Mutations in an antibody Fv directed at a mycobacterial PknH-like domain

The target was a PknH-like extracellular domain-containing protein from Mycobacterium.

Target sequence: MAPINEITNTVAVYPDATAARGALNQLNATLDQCVSLHHTGYDFVLNKPDTQTLKLSSDGWIHLYTVKSSVLVSVGVLGIEPTEQVADRVLQTVTDRIK

Starting Fv, with heavy (HC) and light (LC) chains each numbered sequentially: VH: QVQLVQSGAEVKKPGASVKVSCKGSGYTSNALYLHWVRQAPGQRLEWIGEIRLRSGTAKYNQKFKGRVTLTVDISASTAYMELSSLRSEDTAVYYCARNVRYFYRSVYFDIWGQGTLVTVSS VL: DVVMTQSPLSLPVTPGEPASISCRSSQSLVDLFGYTRLNWYLQKPGQSPQLLIYGGSNRFSGVPDRFSGSGSGTDFTLKISRVEAEDVGVYYCMQSLQLPFTFGQGTKVEIK

Modelled complex:
Amino acid sequence: MAPINEITNTVAVYPDATAARGALNQLNATLDQCVSLHHTGYDFVLNKPDTQTLKLSSDGWIHLYTVKSSVLVSVGVLGIEPTEQVADRVLQTVTDRIK
Amino acid sequence: QVQLVQSGAEVKKPGASVKVSCKGSGYTSNALYLHWVRQAPGQRLEWIGEIRLRSGTAKYNQKFKGRVTLTVDISASTAYMELSSLRSEDTAVYYCARNVRYFYRSVYFDIWGQGTLVTVSS
Amino acid sequence: DVVMTQSPLSLPVTPGEPASISCRSSQSLVDLFGYTRLNWYLQKPGQSPQLLIYGGSNRFSGVPDRFSGSGSGTDFTLKISRVEAEDVGVYYCMQSLQLPFTFGQGTKVEIK
Repeated sequence: MAPINEITNTVAVYPDATAARGALNQLNATLDQCVSLHHTGYDFVLNKPDTQTLKLSSDGWIHLYTVKSSVLVSVGVLGIEPTEQVADRVLQTVTDRIK
Repeated sequence: QVQLVQSGAEVKKPGASVKVSCKGSGYTSNALYLHWVRQAPGQRLEWIGEIRLRSGTAKYNQKFKGRVTLTVDISASTAYMELSSLRSEDTAVYYCARNVRYFYRSVYFDIWGQGTLVTVSS
Repeated sequence: DVVMTQSPLSLPVTPGEPASISCRSSQSLVDLFGYTRLNWYLQKPGQSPQLLIYGGSNRFSGVPDRFSGSGSGTDFTLKISRVEAEDVGVYYCMQSLQLPFTFGQGTKVEIK
């Protein structure tokens, strides 16, 4: 019923790069707050590998958010191994299409 | 086809232990959790605990902590729930249930075992 | 623990007519991203529970479109637009916001 292996990606287009970066910063703040509440589903590690990227890590999945230009890209990888390498490759493929 | 197949009914005396098995597929996946839920006669469903199948890491409802142990044998594709120091109020049908865990999704049980009746009587 | 309260506990219905089941939680089930952590299950006579609705309003794969979930915060409703004989059983809401996960008392739907 529910898939145990999945790759997802989505994009959100903003009016400009400042708006896209603002959306990422708000997302970061909200994720930090969710983690601090210890609700089910927010028990992952949150890292910021660079100024425009958020990385959510758990043993069974990786979720990446990154901003390029006026676009916020979201990539999720569930169950597929090596999970982090797959997520990084999908992210690169998607962002290479953004000018 | 994904199914969860549980061991058969058990009759136990107070003070004994019971170990219920749950055989399934995909237990090597990093994304799978198995939950245990029971239902005493005429009562609501009650969550017992969860185990992350790949690692064997478990969390328990505090009500049962100290009496319940969740384990998994990956090579046999089988998970186990052991409940010790049985009392008559532990008489219930015990279910295992599958959950694929991802931050984006609500936790829900998409596949359930058929249930195992455990009767505790003197 | 989050307390889940259902009403009614018994719901006799006539086939073809609508049914509505209420579930209330002791605290909001909406997280900071706006996701609702509420599920509905049906346990038919002699069977294991089966998932109907997740996330408050999302119909699980294979569930007929006569089932719908709605609600906000602490008050949730499951509706069956036209009850069929195969819909008899006990309906449970469950919160999945925090451990331990908790269920409502159940609503027994039966043909009158």

Every structure and binding outcome here was predicted by computation rather than measured.

In trial 1, the predicted effect of HC V100K and LC R37P, judged against the starting parent, was a large reduction in binding. HC Val100 had rested against target Ala2, Ile4 and Leu78, and LC Arg37 had hydrogen-bonded to target Tyr42. The variant could not be placed reliably, perhaps because lysine brought charge to a nonpolar patch or proline distorted its loop.

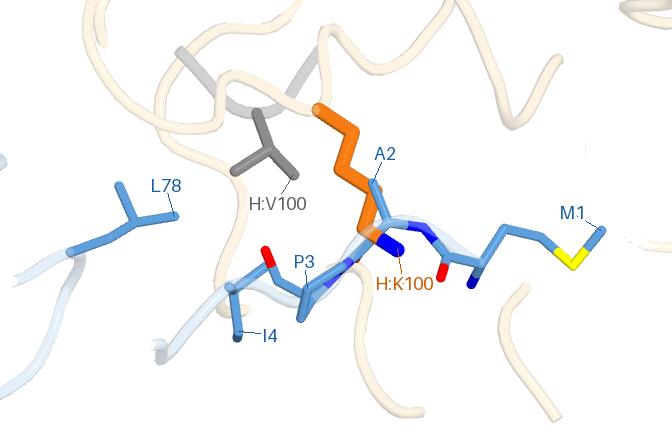
HC V100K overlaid on the parent pose near target Ala2, Ile4 and Leu78 (old side chain gray, new orange, target blue). In every panel, a dashed line is a polar contact in that particular model; the text follows the consensus of the predictions, so the two can differ.

In trial 2, the binder bearing HC N30K and LC F33M was predicted to outperform the parent. HC Lys30 exchanged hydrogen bonds to target Glu81 and the Asp59 backbone for a salt bridge with Asp59, plausibly suiting this acidic spot. LC Met33 retained phenylalanine's packing against target Leu27, Thr30, Leu31 and Tyr42, but not Cys34. Both mutations were carried forward, their separate contributions unresolved.

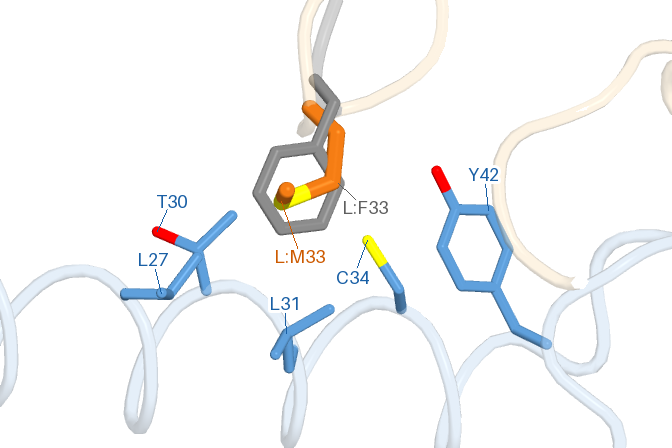
LC F33M with target Leu27, Thr30, Leu31, Cys34 and Tyr42.

In trial 3, the computed affinity with HC Y102Q, LC L32Q and LC R37F came out even with the new parent. HC Gln102 kept contact with target Leu78 but lost Trp61 and the His63 hydrogen bond. LC Gln32 lost target Leu37, and LC position 37 remained peripheral. The lost contacts appeared dispensable, but the parent was retained.

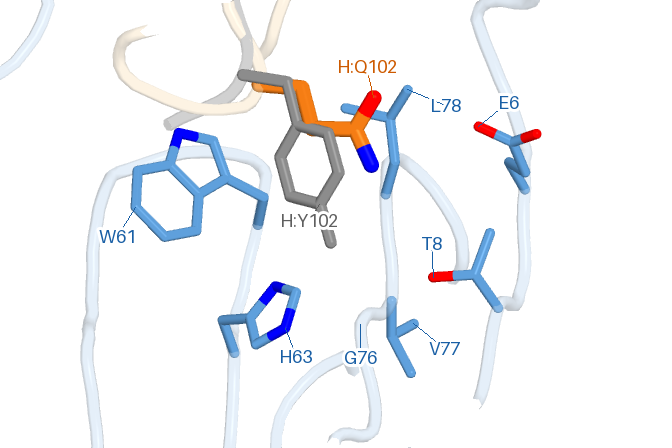
HC Y102Q with target Trp61, His63 and Leu78.

Trial 4 evaluated HC V100L, HC Y102A and LC Y35L. This binder was predicted to bind about as strongly as the parent. HC Leu100 traded target Ala2 for Leu78 while keeping Ile4, preserving nonpolar packing. HC Ala102 reached only target Leu78, again suggesting that the ring was optional. LC position 35 still grazed target Tyr42.

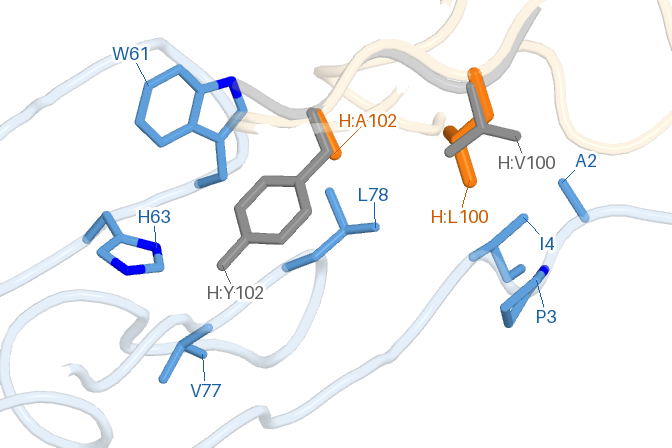
HC Y102A and V100L with target Ile4, Trp61 and Leu78.

When trial 5 introduced HC R52H, HC V100E and LC L32H, predicted affinity fell sharply. In the parent, HC Arg52 paired with target Asp59, and LC Leu32 lay against target Gln33, Cys34 and Leu37. No reliable complex emerged. Charge at HC position 100 was again a possible cause, though not an isolated one.

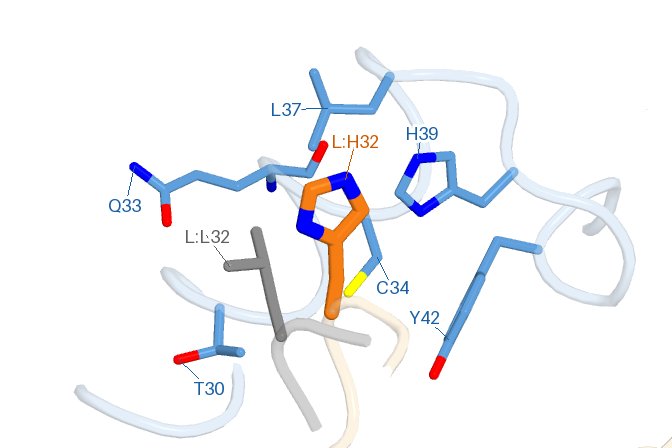
LC L32H overlaid on the parent pose near target Gln33, Cys34 and Leu37.

Relative to the parent, HC A31I, L32F and Y102F in trial 6 seemed to leave modelled complex formation unaffected. The larger HC Ile31 and Phe32 both packed against target Ile4. HC Phe102, lacking the hydroxyl, lost the bond to target His63 but added Gly76 and Val77. Lost polar contacts from HC Arg52 and Arg98 may have offset this extra packing.

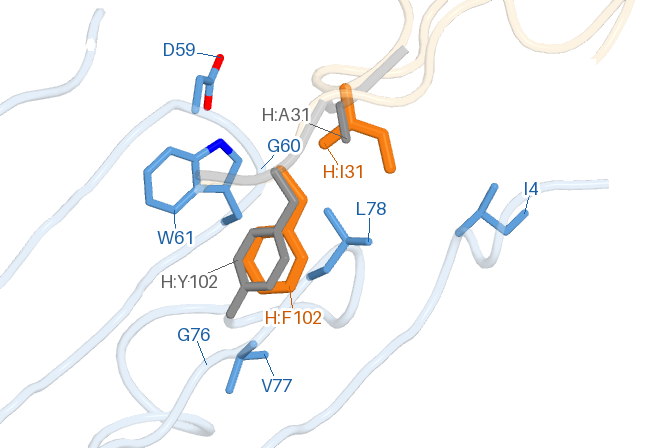
HC Y102F and A31I with target Ile4, Gly60, Trp61 and Leu78.

In trial 7, the predicted effect of HC F103V and LC R37I was a large reduction in binding. HC Phe103 had nestled among target Phe44, Leu56, Trp61, His63 and Tyr65, whereas valine reached only Trp61. LC Ile37 lost merely a glancing contact with target Tyr42, so underfilling the largely aromatic pocket was the likelier cause.

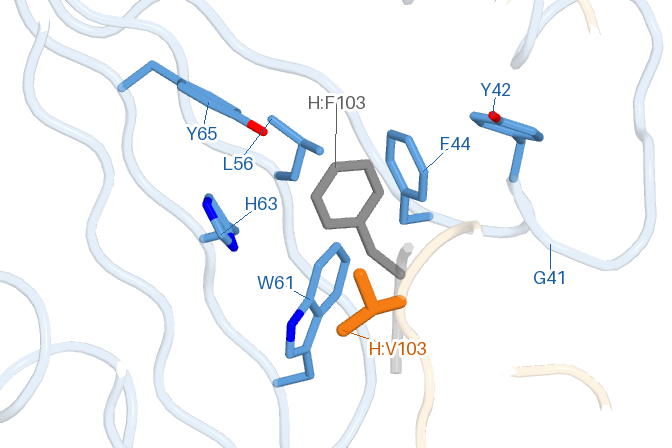
HC F103V with target Phe44, Leu56, Trp61, His63 and Tyr65.

In trial 8, the binder bearing HC R98F, HC Y102V and LC Q98T was predicted to underperform the parent greatly. HC Phe98 lost arginine's hydrogen bond to the target Ala2 backbone, HC Val102 made only marginal contacts, and LC Thr98 met target His39 in a shifted pose. Since HC position 102 had tolerated even alanine, losing HC Arg98 was the stronger suspect.

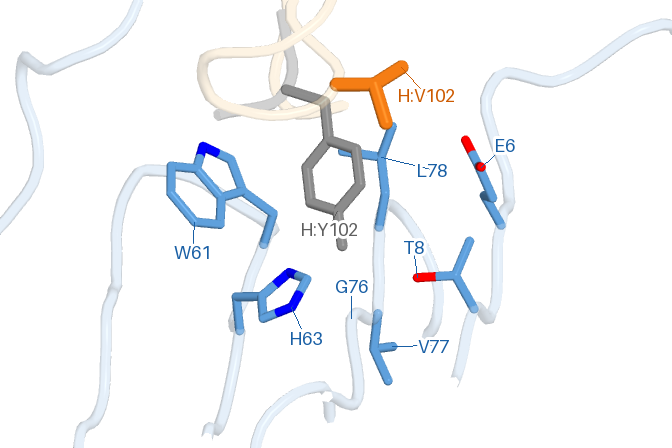
HC Y102V with target Glu6, Trp61, His63 and Leu78.

In trial 9, the computed affinity of the HC V100L and S106V variant came out even with the parent. HC Leu100 again lay against target Ile4 and Leu78, consistent with this patch accepting either aliphatic residue. HC position 106 made no lasting target contact before or after.

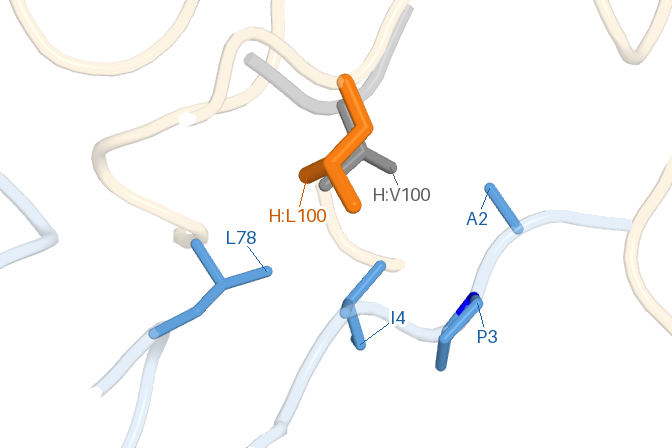
HC V100L with target Ala2, Ile4 and Leu78.

Trial 10 evaluated HC R98V, HC F103V and LC M33N. This binder was predicted to bind far more weakly than the parent. It lacked the arginine that bonded to target Ala2 and the pocket-filling ring, and a polar amide replaced the methionine beside target Leu27 and Leu31. With no dependable structure, the cause remained unassigned.

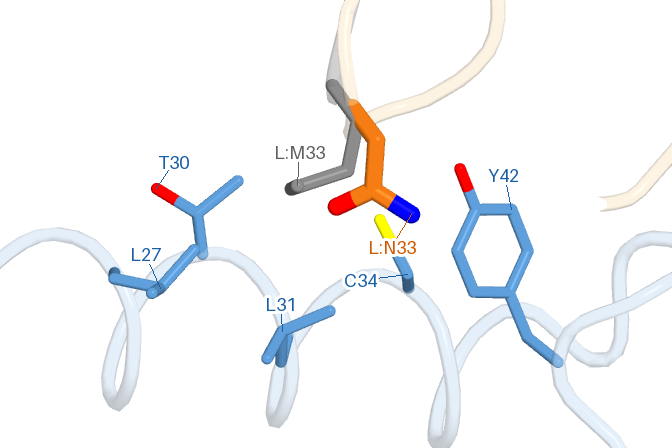
LC M33N overlaid on the parent pose near target Leu27, Leu31 and Tyr42.

When trial 11 introduced HC Y33P, F103L and D110E, predicted affinity dropped steeply. The binder shifted, and none of the new residues held a target contact. HC Leu103 was out of the aromatic pocket, and HC Glu110 lacked aspartate's bond to target Ala2. HC Tyr33 had only brushed target Asp43, but proline might have altered the loop.

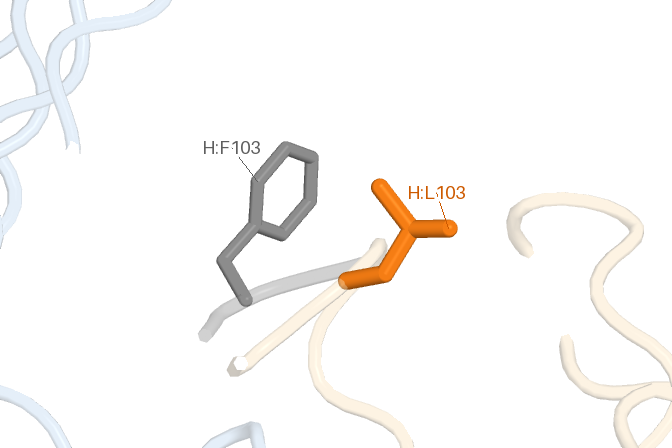
HC F103L, with the parent overlaid on the new pose.

Relative to the parent, HC A31F and V100F in trial 12 seemed to disfavor modelled complex formation. HC Phe31 gained packing against target Gly60, Trp61 and Leu78, but HC Phe100 lost valine's hold on target Ala2 and Ile4. Hydrogen bonds from HC Arg98 and Tyr102 also disappeared, suggesting that a ring fitted poorly at HC position 100.

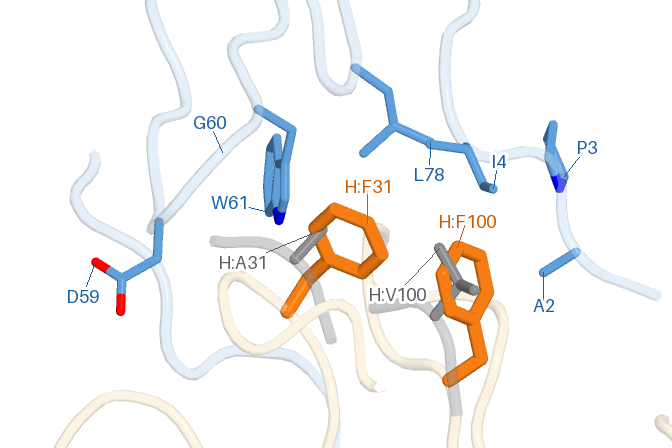
HC A31F and V100F with target Ala2, Ile4, Trp61 and Leu78.

In trial 13, the predicted effect of HC L32R, HC R98S and LC L99I was reduced binding. HC Arg32 formed a salt bridge with target Asp43 and a hydrogen bond with Ser58, while LC position 99 stayed marginal. However, HC Ser98 lost the bond to target Ala2, and the pose shifted, costing HC Lys30 and Val100 packing that may have mattered more.

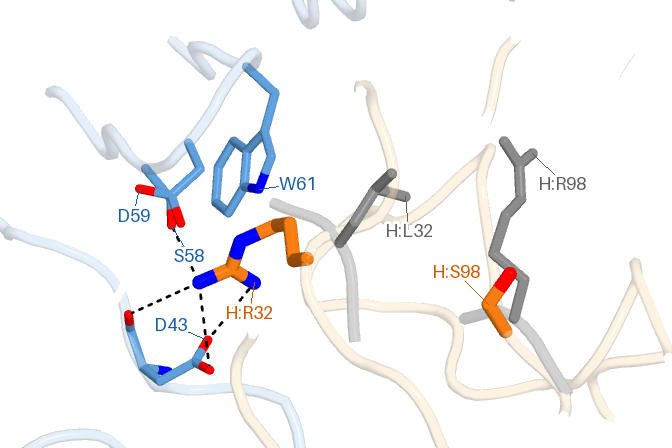
HC L32R and R98S near target Asp43, Ser58 and Asp59, with the parent overlaid on the new pose.

In trial 14, the binder bearing HC K30N, HC R105E and LC M33F was predicted to underperform the parent. The two reversions undid trial 2, removing lysine's salt bridge to target Asp59 and restoring packing against Cys34. HC Glu105 lost arginine's pairing with target Glu6, which might also have repelled it.

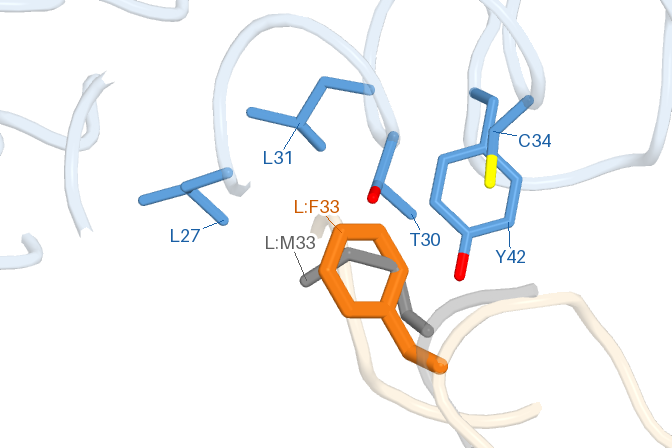
LC M33F with target Leu27, Leu31, Cys34 and Tyr42.

In trial 15, the computed affinity with HC L32K and LC S96Y came out behind the parent. HC Lys32 lost leucine's light contact with target Ile4, while LC Tyr96 gained a backbone hydrogen bond to target Thr40. HC Val100 and Tyr108 both stopped packing against target Ala2, possibly outweighing that gain.

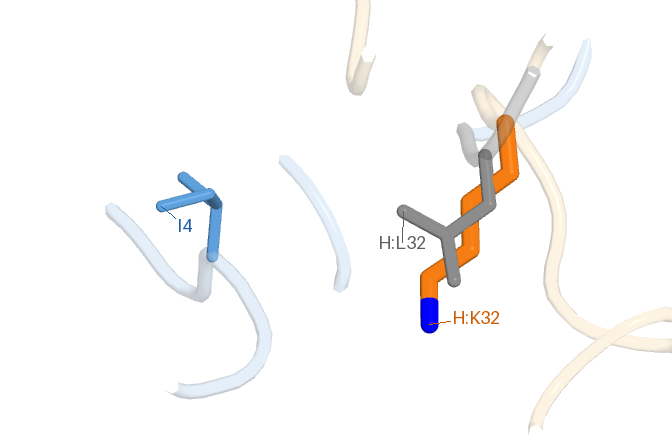
HC L32K with target Ile4.

Trial 16 evaluated HC A31S, HC Y33H and LC L99T. This binder was predicted to bind more strongly than the parent, and replaced it. All three positions touched the target faintly at most, before and after, so their own contacts did not explain the gain. The effect may have been indirect, as HC Leu32 gained packing against target Ile4 and LC Leu97 a backbone hydrogen bond to target Thr40.

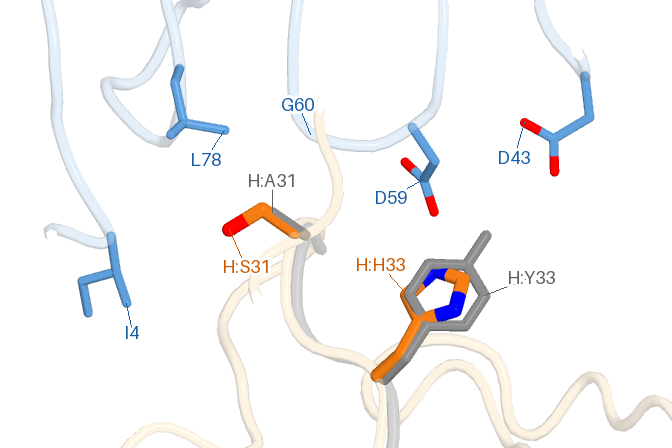
HC A31S and Y33H with target Ile4, Asp43, Gly60 and Leu78.

When trial 17 put HC S31D, V100F and F103P into this parent, predicted affinity fell sharply. HC Asp31 only skimmed target Ile4, and HC Phe100 kept Ile4 but lost Ala2 and Leu78. HC Pro103, like valine earlier, retained only target Trp61, probably leaving the pocket underfilled.

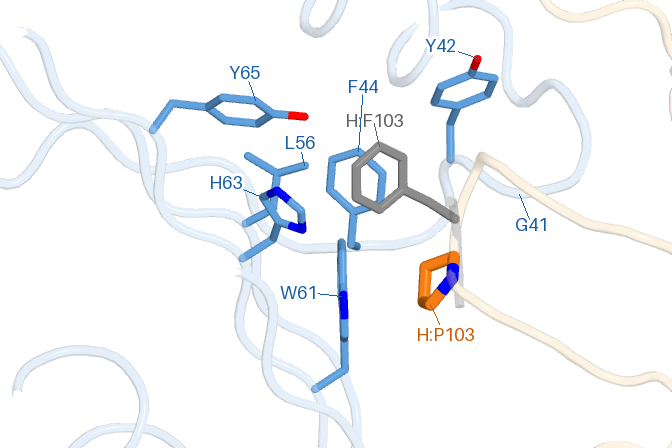
HC F103P with target Phe44, Leu56, Trp61 and His63.

Relative to the parent, HC L32Y and R101S in trial 18 seemed to disfavor modelled complex formation strongly. HC Tyr32 added hydrogen bonds to the backbone of target Ala2 and Ile4, but HC Arg105 lost its contacts with the intervening Pro3. HC Ser101 gave up only faint contacts with target Thr40 and Asp43. These changes did not fully explain so large a loss.

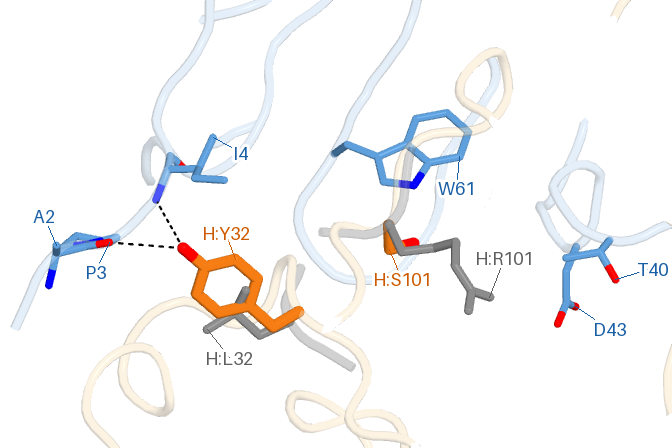
HC L32Y and R101S with target Ala2, Pro3, Ile4 and Asp43.

The best design was that of trial 16, carrying HC N30K, A31S and Y33H with LC F33M and L99T. Its interface was confidently modelled, and its predicted binding far exceeded that of the starting Fv.

Final sequence: VH: QVQLVQSGAEVKKPGASVKVSCKGSGYTSKSLHLHWVRQAPGQRLEWIGEIRLRSGTAKYNQKFKGRVTLTVDISASTAYMELSSLRSEDTAVYYCARNVRYFYRSVYFDIWGQGTLVTVSS VL: DVVMTQSPLSLPVTPGEPASISCRSSQSLVDLMGYTRLNWYLQKPGQSPQLLIYGGSNRFSGVPDRFSGSGSGTDFTLKISRVEAEDVGVYYCMQSLQTPFTFGQGTKVEIK

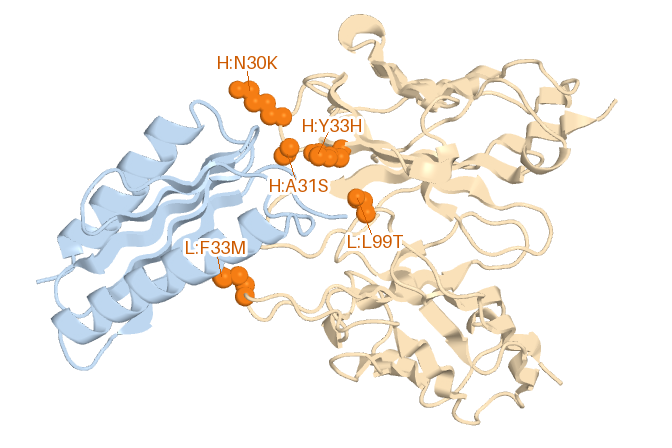
The final complex, target pale blue and binder pale orange, with mutated side chains as orange spheres.

Mutations were always combined, so preferences at single positions remain inferences. The predictions favored phenylalanine at HC 103 for the pocket of target Phe44, Leu56, Trp61 and His63, and valine or leucine at HC 100 against target Ile4 and Leu78. They also favored keeping HC Arg98, Arg105 and Asp110 for polar bonds to the target's N-terminal segment, and HC Lys30 beside target Asp59. In the best design, nonpolar LC Leu32 and Met33 covered the target helix, LC Asp31 bonded to target Tyr42, and the LC Leu97 backbone bonded to target Thr40.

HC position 102 was more permissive, accepting glutamine, alanine or phenylalanine, and extra contacts alone did not ensure improvement. The predictions disfavored designs with valine, leucine or proline at HC 103, a charged or aromatic residue at HC 100, a basic residue or tyrosine at HC 32, or a replacement for HC Arg98.